Mutating an antibody Fv against a MerR-family transcriptional regulator

The target was a MerR-family transcriptional regulator from Bacillales, possibly a single domain of it: MSKDYTINEAAKILGVHKDTIKYWEERNLIPRARRSIKNSPRHSYRIYNVDEIRAIAKIRGIYDVELDAAIHNFHIWERK

The starting design was this Fv: VH: QVQLVQSGAEVKKPGASVKVSCKASGYTFTTSAMNWVRQATGQGLEWMGWINPGRDKTGYAQKFQGRVTMTRNTSISTAYMELSSLRSEDTAVYYCARHYSLNVPTGLGYWGQGTTVTVSS VL: QSVLTQPPSVSAAPGQKVTISCSGSSSNIVGFAVSWYQQLPGTAPKLLIYQNNKRPSGIPDRFSGSKSGTSATLGITGLQTGDEADYYCGTLALDPKSDDVFGGGTKLTVL

Structure prediction before any mutation:
């Protein structure tokens, strides 16, 4: 039952712009993202679960406790 | 085991171009970006850019934008760096380098032996 | 433009401990994992530390790394004469318009 996040949501959690995440992907610094397909293959978009976000956070050298706080704060802020 | 073997030393005149090769073995060449780093005598390391050989995508350091071209030939697992409009300050050792682990930002763990390029009139 | 500042030189006797600092800014050190490289005379650089404090296989545990605020530190204990080298810190670019960066380098002399 893990939540999947969009690249915009992952970027907010990681404290970076989404283009930075795409740039890291292009450089083979992170794995290619999984894709979600809505009604058409042409409209796929990147998705990330918490474990994938934790792996990406290693680029930043962020401790897991700081990342967990960022994920928590993201959900609090999103509800407003 | 991962190896990066570079082409031999080059002597060039100002205004010429140089193309350095880097042959990779011991891993699947298309799965990791190749980085280029140079070092002038008695100076520090200077990052020049990267190429993703699987997607033929590149990114260049701001200083070299417009003078550097990074290419590859996947059939022989070889990356290339070409620097044009050479000046004496381009005299340096040029290295190819790859991150230590695939798809993890680990730092440049594998380095070629270096290629000395001398630019003199 | 990102800058990573290292002392130009440090020295210590065999068997002692030394630290080498790498100072940056909120835009590079605070936000990024730091790597450290050893360059012995006449050789290519060798990765010592990645992700602030991790060692690649084959690097002994007398090499250590840490990061606090806008500064990163390489620690070397039990100094050996073979540790005489240049040492560089490095970080990755935050965005596609920025460059990856190395520090200016620190020459370690073992007295």
């Amino acid at each position: 039952m893990s939540k999947d996040y969009t690249i915009n949501e992952a970027a907010k959690i990681l404290g970076v712009h989404k283009d930075t995440i795409k740039y890291w992907e292009e450089r083979n610094l992170i794995p290619r993202a999984r894709r979600s397909i809505k009604n058409s293959p042409r409209h796929s978009y990147r998705i990330y679960n918490v474990d994938e976000i934790r792996a990406i956070a290693k680029i930043r050298g962020i401790y897991d406790v700081e990342l967990d706080a960022a994920i928590h704060n993201f959900h609090i802020w999103e509800r407003k | 085991q991962v190896q990066l073997v570079q082409s031999g030393a080059e002597v060039k005149k100002p205004g010429a171009s140089v193309k350095v090769s880097c042959k990779a073995s011991g891993y699947t060449f298309t799965t990791s970006a190749m980085n280029w780093v140079r070092q002038a005598t008695g100076q520090g390391l200077e990052w020049m850019g990267w190429i993703n050989p699987g997607r033929d995508k590149t990114g260049y350091a701001q200083k070299f934008q417009g003078r550097v071209t990074m290419t590859r030939n996947t059939s022989i697992s070889t990356a290339y760096m070409e620097l044009s409009s050479l000046r004496s300050e381009d005299t340096a050792v040029y290295y190819c380098a790859r991150h230590y682990s695939l798809n993890v930002p680990t730092g440049l763990g594998y380095w070629g032996q270096g290629t000395t390029v001398t630019v003199s009139s | 433009q990102s800058v990573l500042t290292q002392p130009p030189s440090v020295s210590a006797a065999p068997g002692q401990k030394v630290t080498i600092s790498c100072s940056g800014s909120s835009s590079n050190i605070v936000g990024f994992a730091v790597s450290w490289y050893q360059q012995l005379p006449g050789t290519a650089p060798k990765l010592l530390i990645y992700q602030n404090n991790k060692r690649p296989s084959g690097i002994p545990d007398r090499f250590s790394g840490s990061k606090s605020g806008t500064s990163a530190t390489l620690g070397i204990t039990g100094l050996q004469t073979g540790d005489e080298a240049d040492y560089y810190c490095g970080t990755l670019a935050l965005d596609p318009k920025s460059d990856d960066v190395f520090g200016g380098g620190t020459k370690l002399t073992v007295l």

Numbering is sequential along each chain. All structures and outcomes here were computed, and none was measured in an assay.

The starting Fv sat mainly on target residues T20 to L29, plus I59 and R60. Heavy-chain W50 lay against target Y23, E26 and R27, while heavy-chain N35 hydrogen-bonded to that arginine and light-chain D100 formed a salt bridge with it. Both CDR3 loops touched target L29, and light-chain F32 covered target W24 and I59. Each round was built on and compared with the best design so far, the incumbent.

1. Heavy-chain N35→F with light-chain D95→N appeared severely detrimental to predicted binding. Heavy-chain N35 had hydrogen-bonded to target R27, whereas light-chain D95 only grazed target T20 and Y23. A bulky ring unable to accept that bond was the more obvious suspect, but there was no reliable pose to inspect, and neither mutation was tested alone.

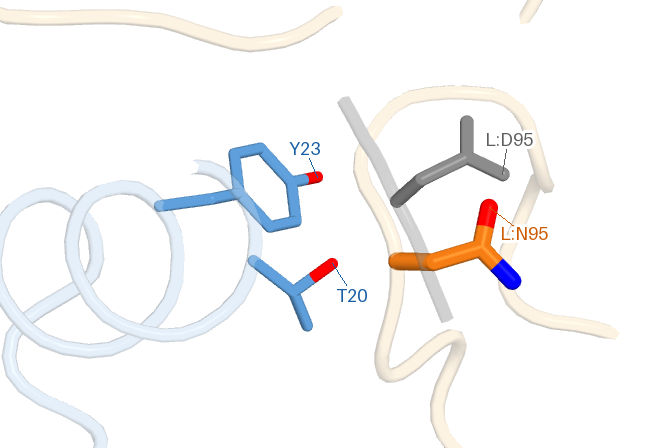
Light-chain D95→N near target T20 and Y23, with the old side chain gray, the new one orange and target residues blue. In every panel, a dashed line is a polar contact in that particular model; the description keeps to bonds found in a majority of the models.

2. Heavy-chain W50→K with heavy-chain N103→F was likely a major setback. The tryptophan had hydrogen-bonded to target Y23 and covered Y23, E26 and R27, while the asparagine had touched target P31 and made a backbone bond to N28. The variant could not be placed confidently. Lysine plausibly made a poor substitute for a broad ring, especially beside a positively charged arginine.

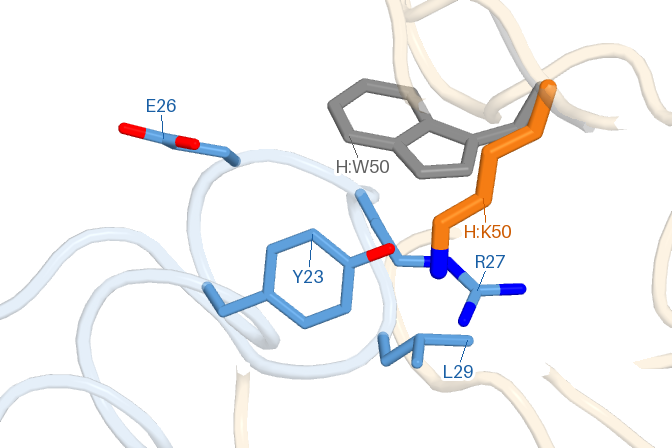
Heavy-chain W50→K, laid onto the earlier pose, with target Y23, E26, R27 and L29.

3. Heavy-chain V104→S with light-chain V30→G was worth a look, because it improved predicted binding, and the pair was carried forward. The heavy-chain valine had made a backbone bond to target L29, and the light-chain one had brushed target R60. Neither replacement held a steady contact, and contacts with target N28 and P31 also went. However, heavy-chain T106 now met target I59 and light-chain Q51 met target K58, suggesting that the smaller residues let the loops settle against that helix.

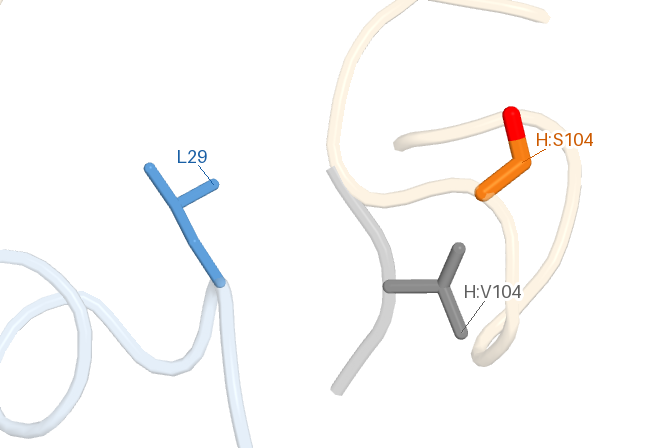
Heavy-chain V104→S with target L29.

4. Heavy-chain S32→Y with heavy-chain A33→S appeared beneficial to modelled binding, and both joined the incumbent. The tyrosine merely skimmed target N28, like its predecessor. The new serine kept alanine's contact with target R27 and added a hydrogen bond to its backbone, while heavy-chain T30 gained a backbone bond to target N28. The small hydroxyl offered a reasonable explanation, though this round did not isolate it.

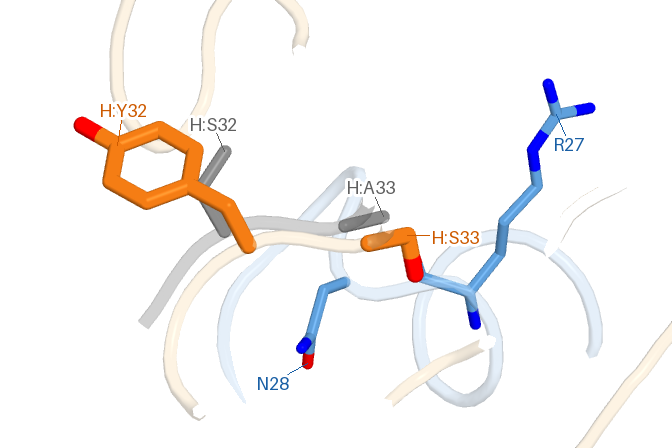
Heavy-chain S32→Y and A33→S with target R27 and N28.

5. Heavy-chain W50→Q with light-chain N52→Y was likely a large step backward. No trustworthy pose emerged. Glutamine lacked the flat surface that had covered target Y23, E26 and R27, and tyrosine displaced an asparagine bonded to the backbone of target G61. Either loss could have mattered.

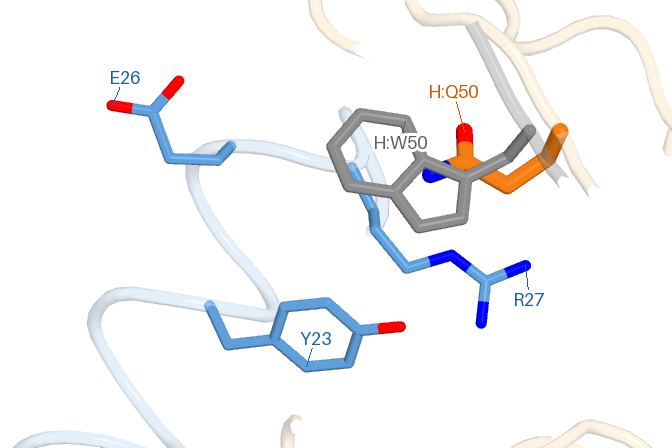
Heavy-chain W50→Q with target Y23, E26 and R27.

6. Heavy-chain N103→D was worth noting, because it left predicted binding about the same, and the incumbent stayed. Both side chains only grazed target K58. The added negative charge formed no salt bridge with that lysine, which may explain why it bought nothing.

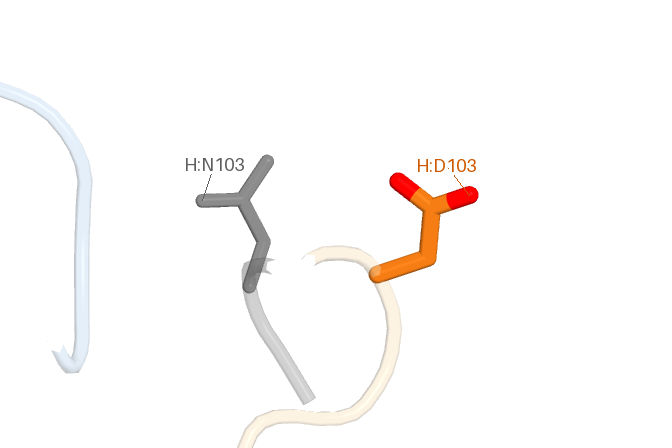
Heavy-chain N103→D, with the old binder laid onto the new pose and no target residue close enough to draw.

7. Heavy-chain N52→S with light-chain G30→R appeared detrimental to computed binding. Serine preserved the hydrogen bonds to target N28 and the E26 backbone, and heavy-chain R55 gained contacts with both, but heavy-chain T30 and T31 lost their backbone bonds to target N28. The new arginine, like the glycine, hardly reached target R60. The lost bonds or the nearby like charge could have been responsible.

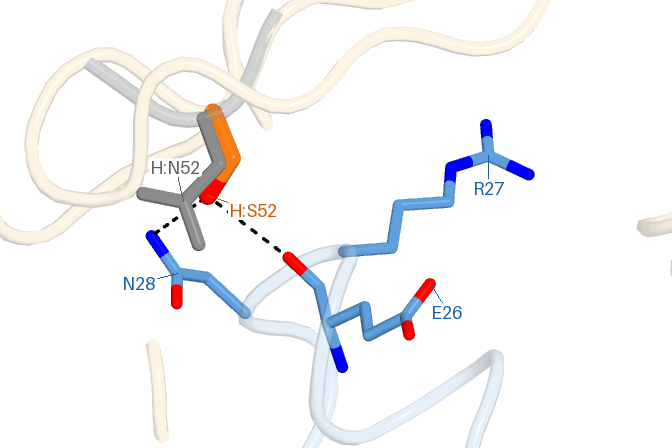
Heavy-chain N52→S with target E26, R27 and N28.

8. Heavy-chain W50→Q with heavy-chain N103→D was likely a severe setback. The variant had no dependable pose. Since the aspartate near target K58 had been harmless alone, the damage most plausibly came from losing tryptophan's hydrogen bond to target Y23 and its packing across that helix.

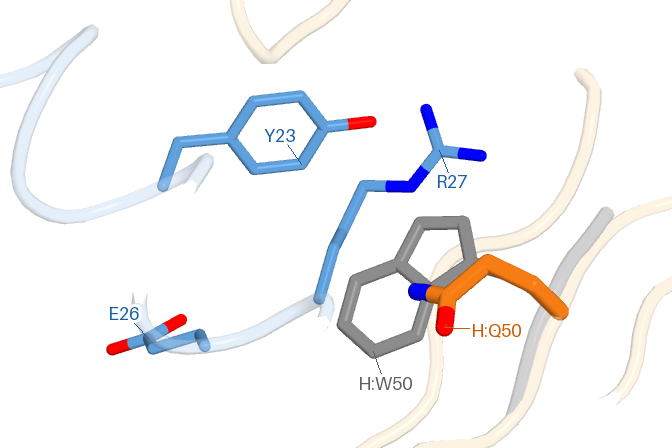
Heavy-chain W50→Q beside target Y23, E26 and R27.

9. Heavy-chain S33→D with light-chain L92→E deserved a look, because it impaired predicted binding. Aspartate traded serine's bond to the target R27 backbone for a salt bridge with that residue, while glutamate gave up leucine's contact with target L29. The bridge apparently could not offset the losses, perhaps because light-chain D100 already paired with that arginine.

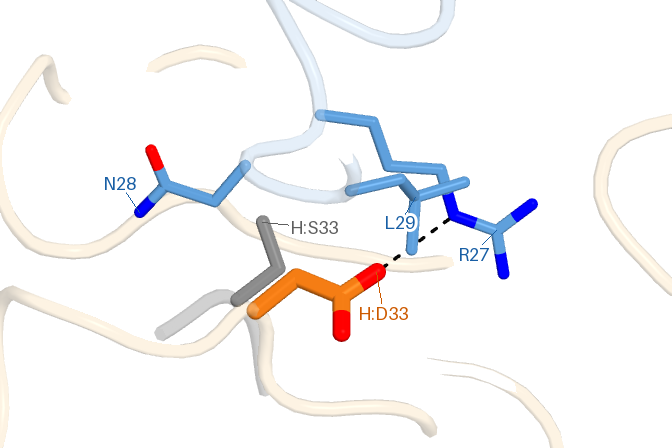
Heavy-chain S33→D with target R27, N28 and L29.

10. Heavy-chain S33→A with light-chain L94→W appeared harmful to modelled binding. Alanine still touched target R27 but had no hydroxyl to bond to its backbone. Tryptophan leaned on target R60, and the backbone bond that leucine had made to target T20 disappeared. The new packing seemingly did not repay the lost hydrogen bonds.

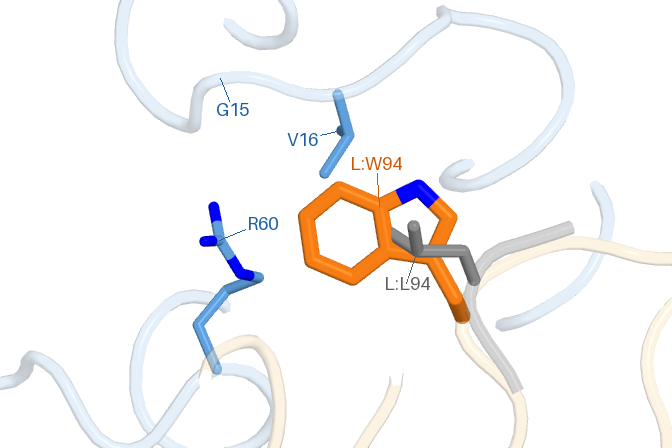
Light-chain L94→W with target G15, V16 and R60.

11. Light-chain P96→I was likely a setback. Proline had rested against target Y23, whereas isoleucine found no stable contact, and heavy-chain T31 lost its bond to target N28. Proline sits well against aromatic rings and restrains a loop, so hydrophobicity alone was probably not enough.

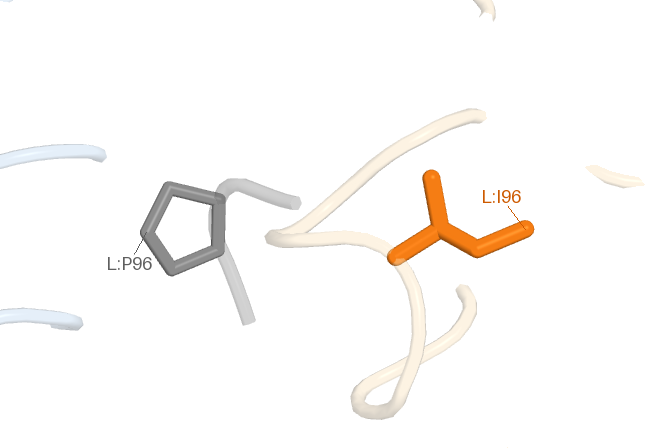
Light-chain P96→I, with the old binder laid onto the new pose and no target residue near enough to show.

12. Heavy-chain N52→S with light-chain G31→A was worth examining, because it weakened predicted binding. Serine again kept the bonds to target E26 and N28, and alanine kept the backbone bond to target R60. As in round 7, heavy-chain R55 gained contacts, here with target E25 and E26, while heavy-chain T31 released target N28. The contacts did not clearly explain the decline.

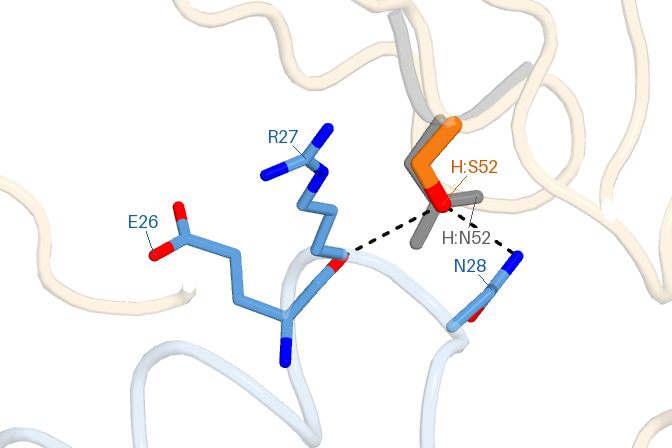
Heavy-chain N52→S beside target E26, R27 and N28.

13. Light-chain F32→V appeared beneficial to predicted binding and entered the incumbent. Phenylalanine had spanned target W24, I59 and R60, while valine touched only W24. In exchange, light-chain A93 made a backbone bond to target W24, light-chain L94 packed against it, and heavy-chain N103 made a backbone bond to target K58. Trimming the ring probably let neighboring loops approach, outweighing some lost heavy-chain contact with target R27 and N28.

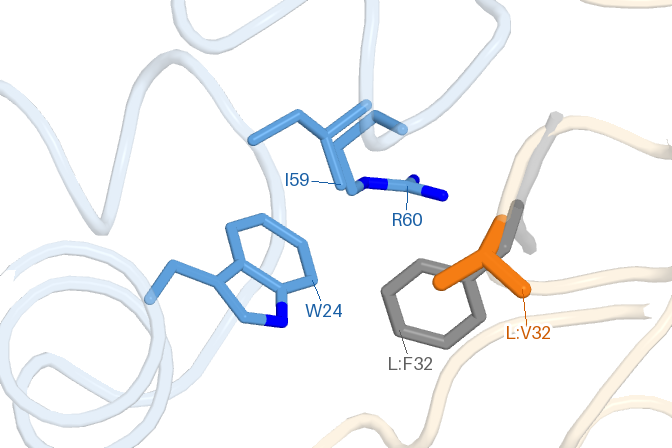
Light-chain F32→V with target W24, I59 and R60.

14. Heavy-chain S33→G with light-chain V32→L was likely a step backward. Glycine lost the bond to the target R27 backbone and only skimmed R27 and N28. Leucine touched target W24 as valine had. The missing hydroxyl was a plausible cause, although leucine's extra bulk could not be excluded.

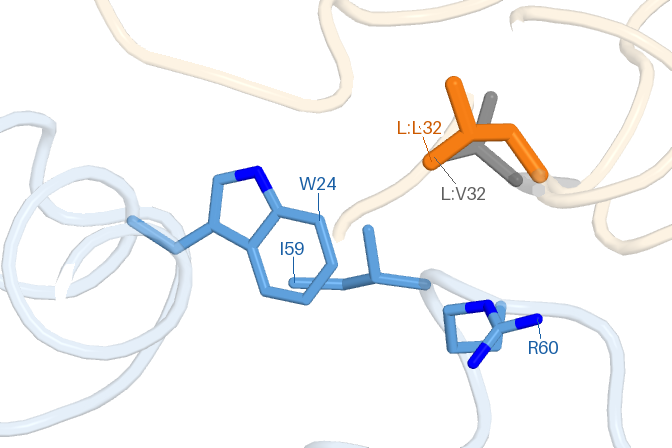
Light-chain V32→L with target W24, I59 and R60.

15. Heavy-chain S33→Q was worth a look, because it impaired computed binding. Glutamine kept the bond to the target R27 backbone, added one to its side chain, and packed against target R27 and L29. However, heavy-chain N35 lost its own bond to that arginine, suggesting that the longer residue disrupted a better arrangement.

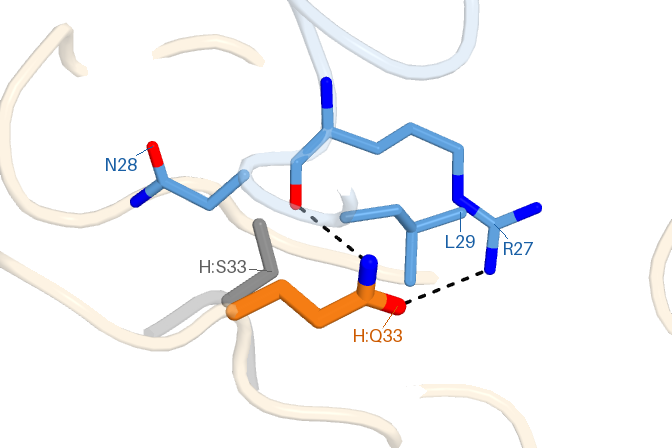
Heavy-chain S33→Q with target R27, N28 and L29.

16. Heavy-chain W50→Y with light-chain G31→E appeared detrimental to predicted binding. Tyrosine still lay against target Y23 and R27 but lost the Y23 hydrogen bond and the E26 contact. Glutamate retained glycine's backbone bond to target R60 without adding a salt bridge. The decline was milder than in rounds with lysine or glutamine at heavy-chain 50, consistent with a smaller aromatic doing part of tryptophan's job.

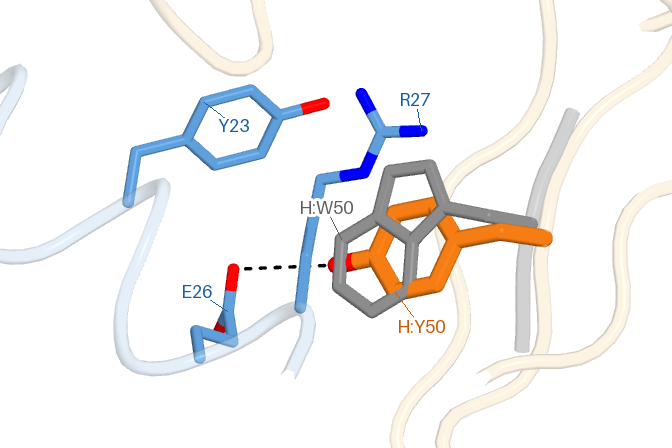
Heavy-chain W50→Y with target Y23, E26 and R27.

The best design overall came from round 13: VH: QVQLVQSGAEVKKPGASVKVSCKASGYTFTTYSMNWVRQATGQGLEWMGWINPGRDKTGYAQKFQGRVTMTRNTSISTAYMELSSLRSEDTAVYYCARHYSLNSPTGLGYWGQGTTVTVSS VL: QSVLTQPPSVSAAPGQKVTISCSGSSSNIGGVAVSWYQQLPGTAPKLLIYQNNKRPSGIPDRFSGSKSGTSATLGITGLQTGDEADYYCGTLALDPKSDDVFGGGTKLTVL

It carried heavy-chain S32→Y, A33→S and V104→S, plus light-chain V30→G and F32→V. Its predicted binding was far better than the start's, with moderate confidence in the modelled interface.

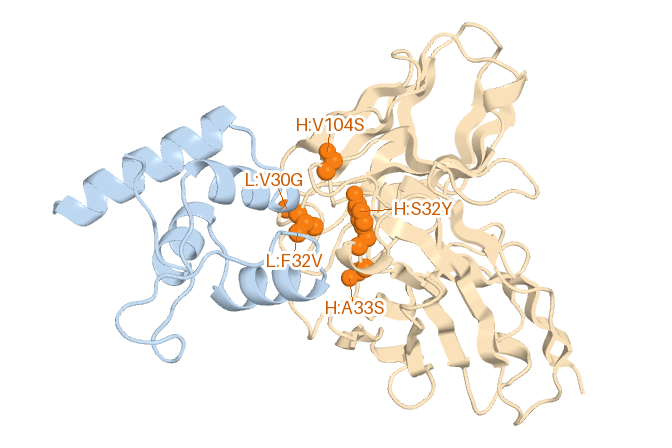
The final complex, with the target pale blue, the binder pale orange and side chains that differ from the start as orange spheres.

Around target Y23 to N28, the predictions favored a broad aromatic surrounded by compact polar groups. That meant tryptophan at heavy-chain 50, serine at heavy-chain 33, asparagines at heavy-chain 35 and 52, and light-chain D100 opposite target R27. They also favored proline at light-chain 96 against target Y23 and a small hydrophobic valine at light-chain 32 against target W24. On the side facing target K58 to R60, small residues fared best: serine at heavy-chain 104 and glycines at light-chain 30 and 31. Many of these preferences rested on paired mutations, and light-chain D100 was never varied.

The predictions argued against replacing heavy-chain W50, lengthening heavy-chain S33 or removing its hydroxyl, putting a bulky ring at light-chain 32 and, less certainly, placing a charge at light-chain 92 beside target L29. Side chains that left room for their neighbors' hydrogen bonds generally did better than larger ones that added contacts of their own.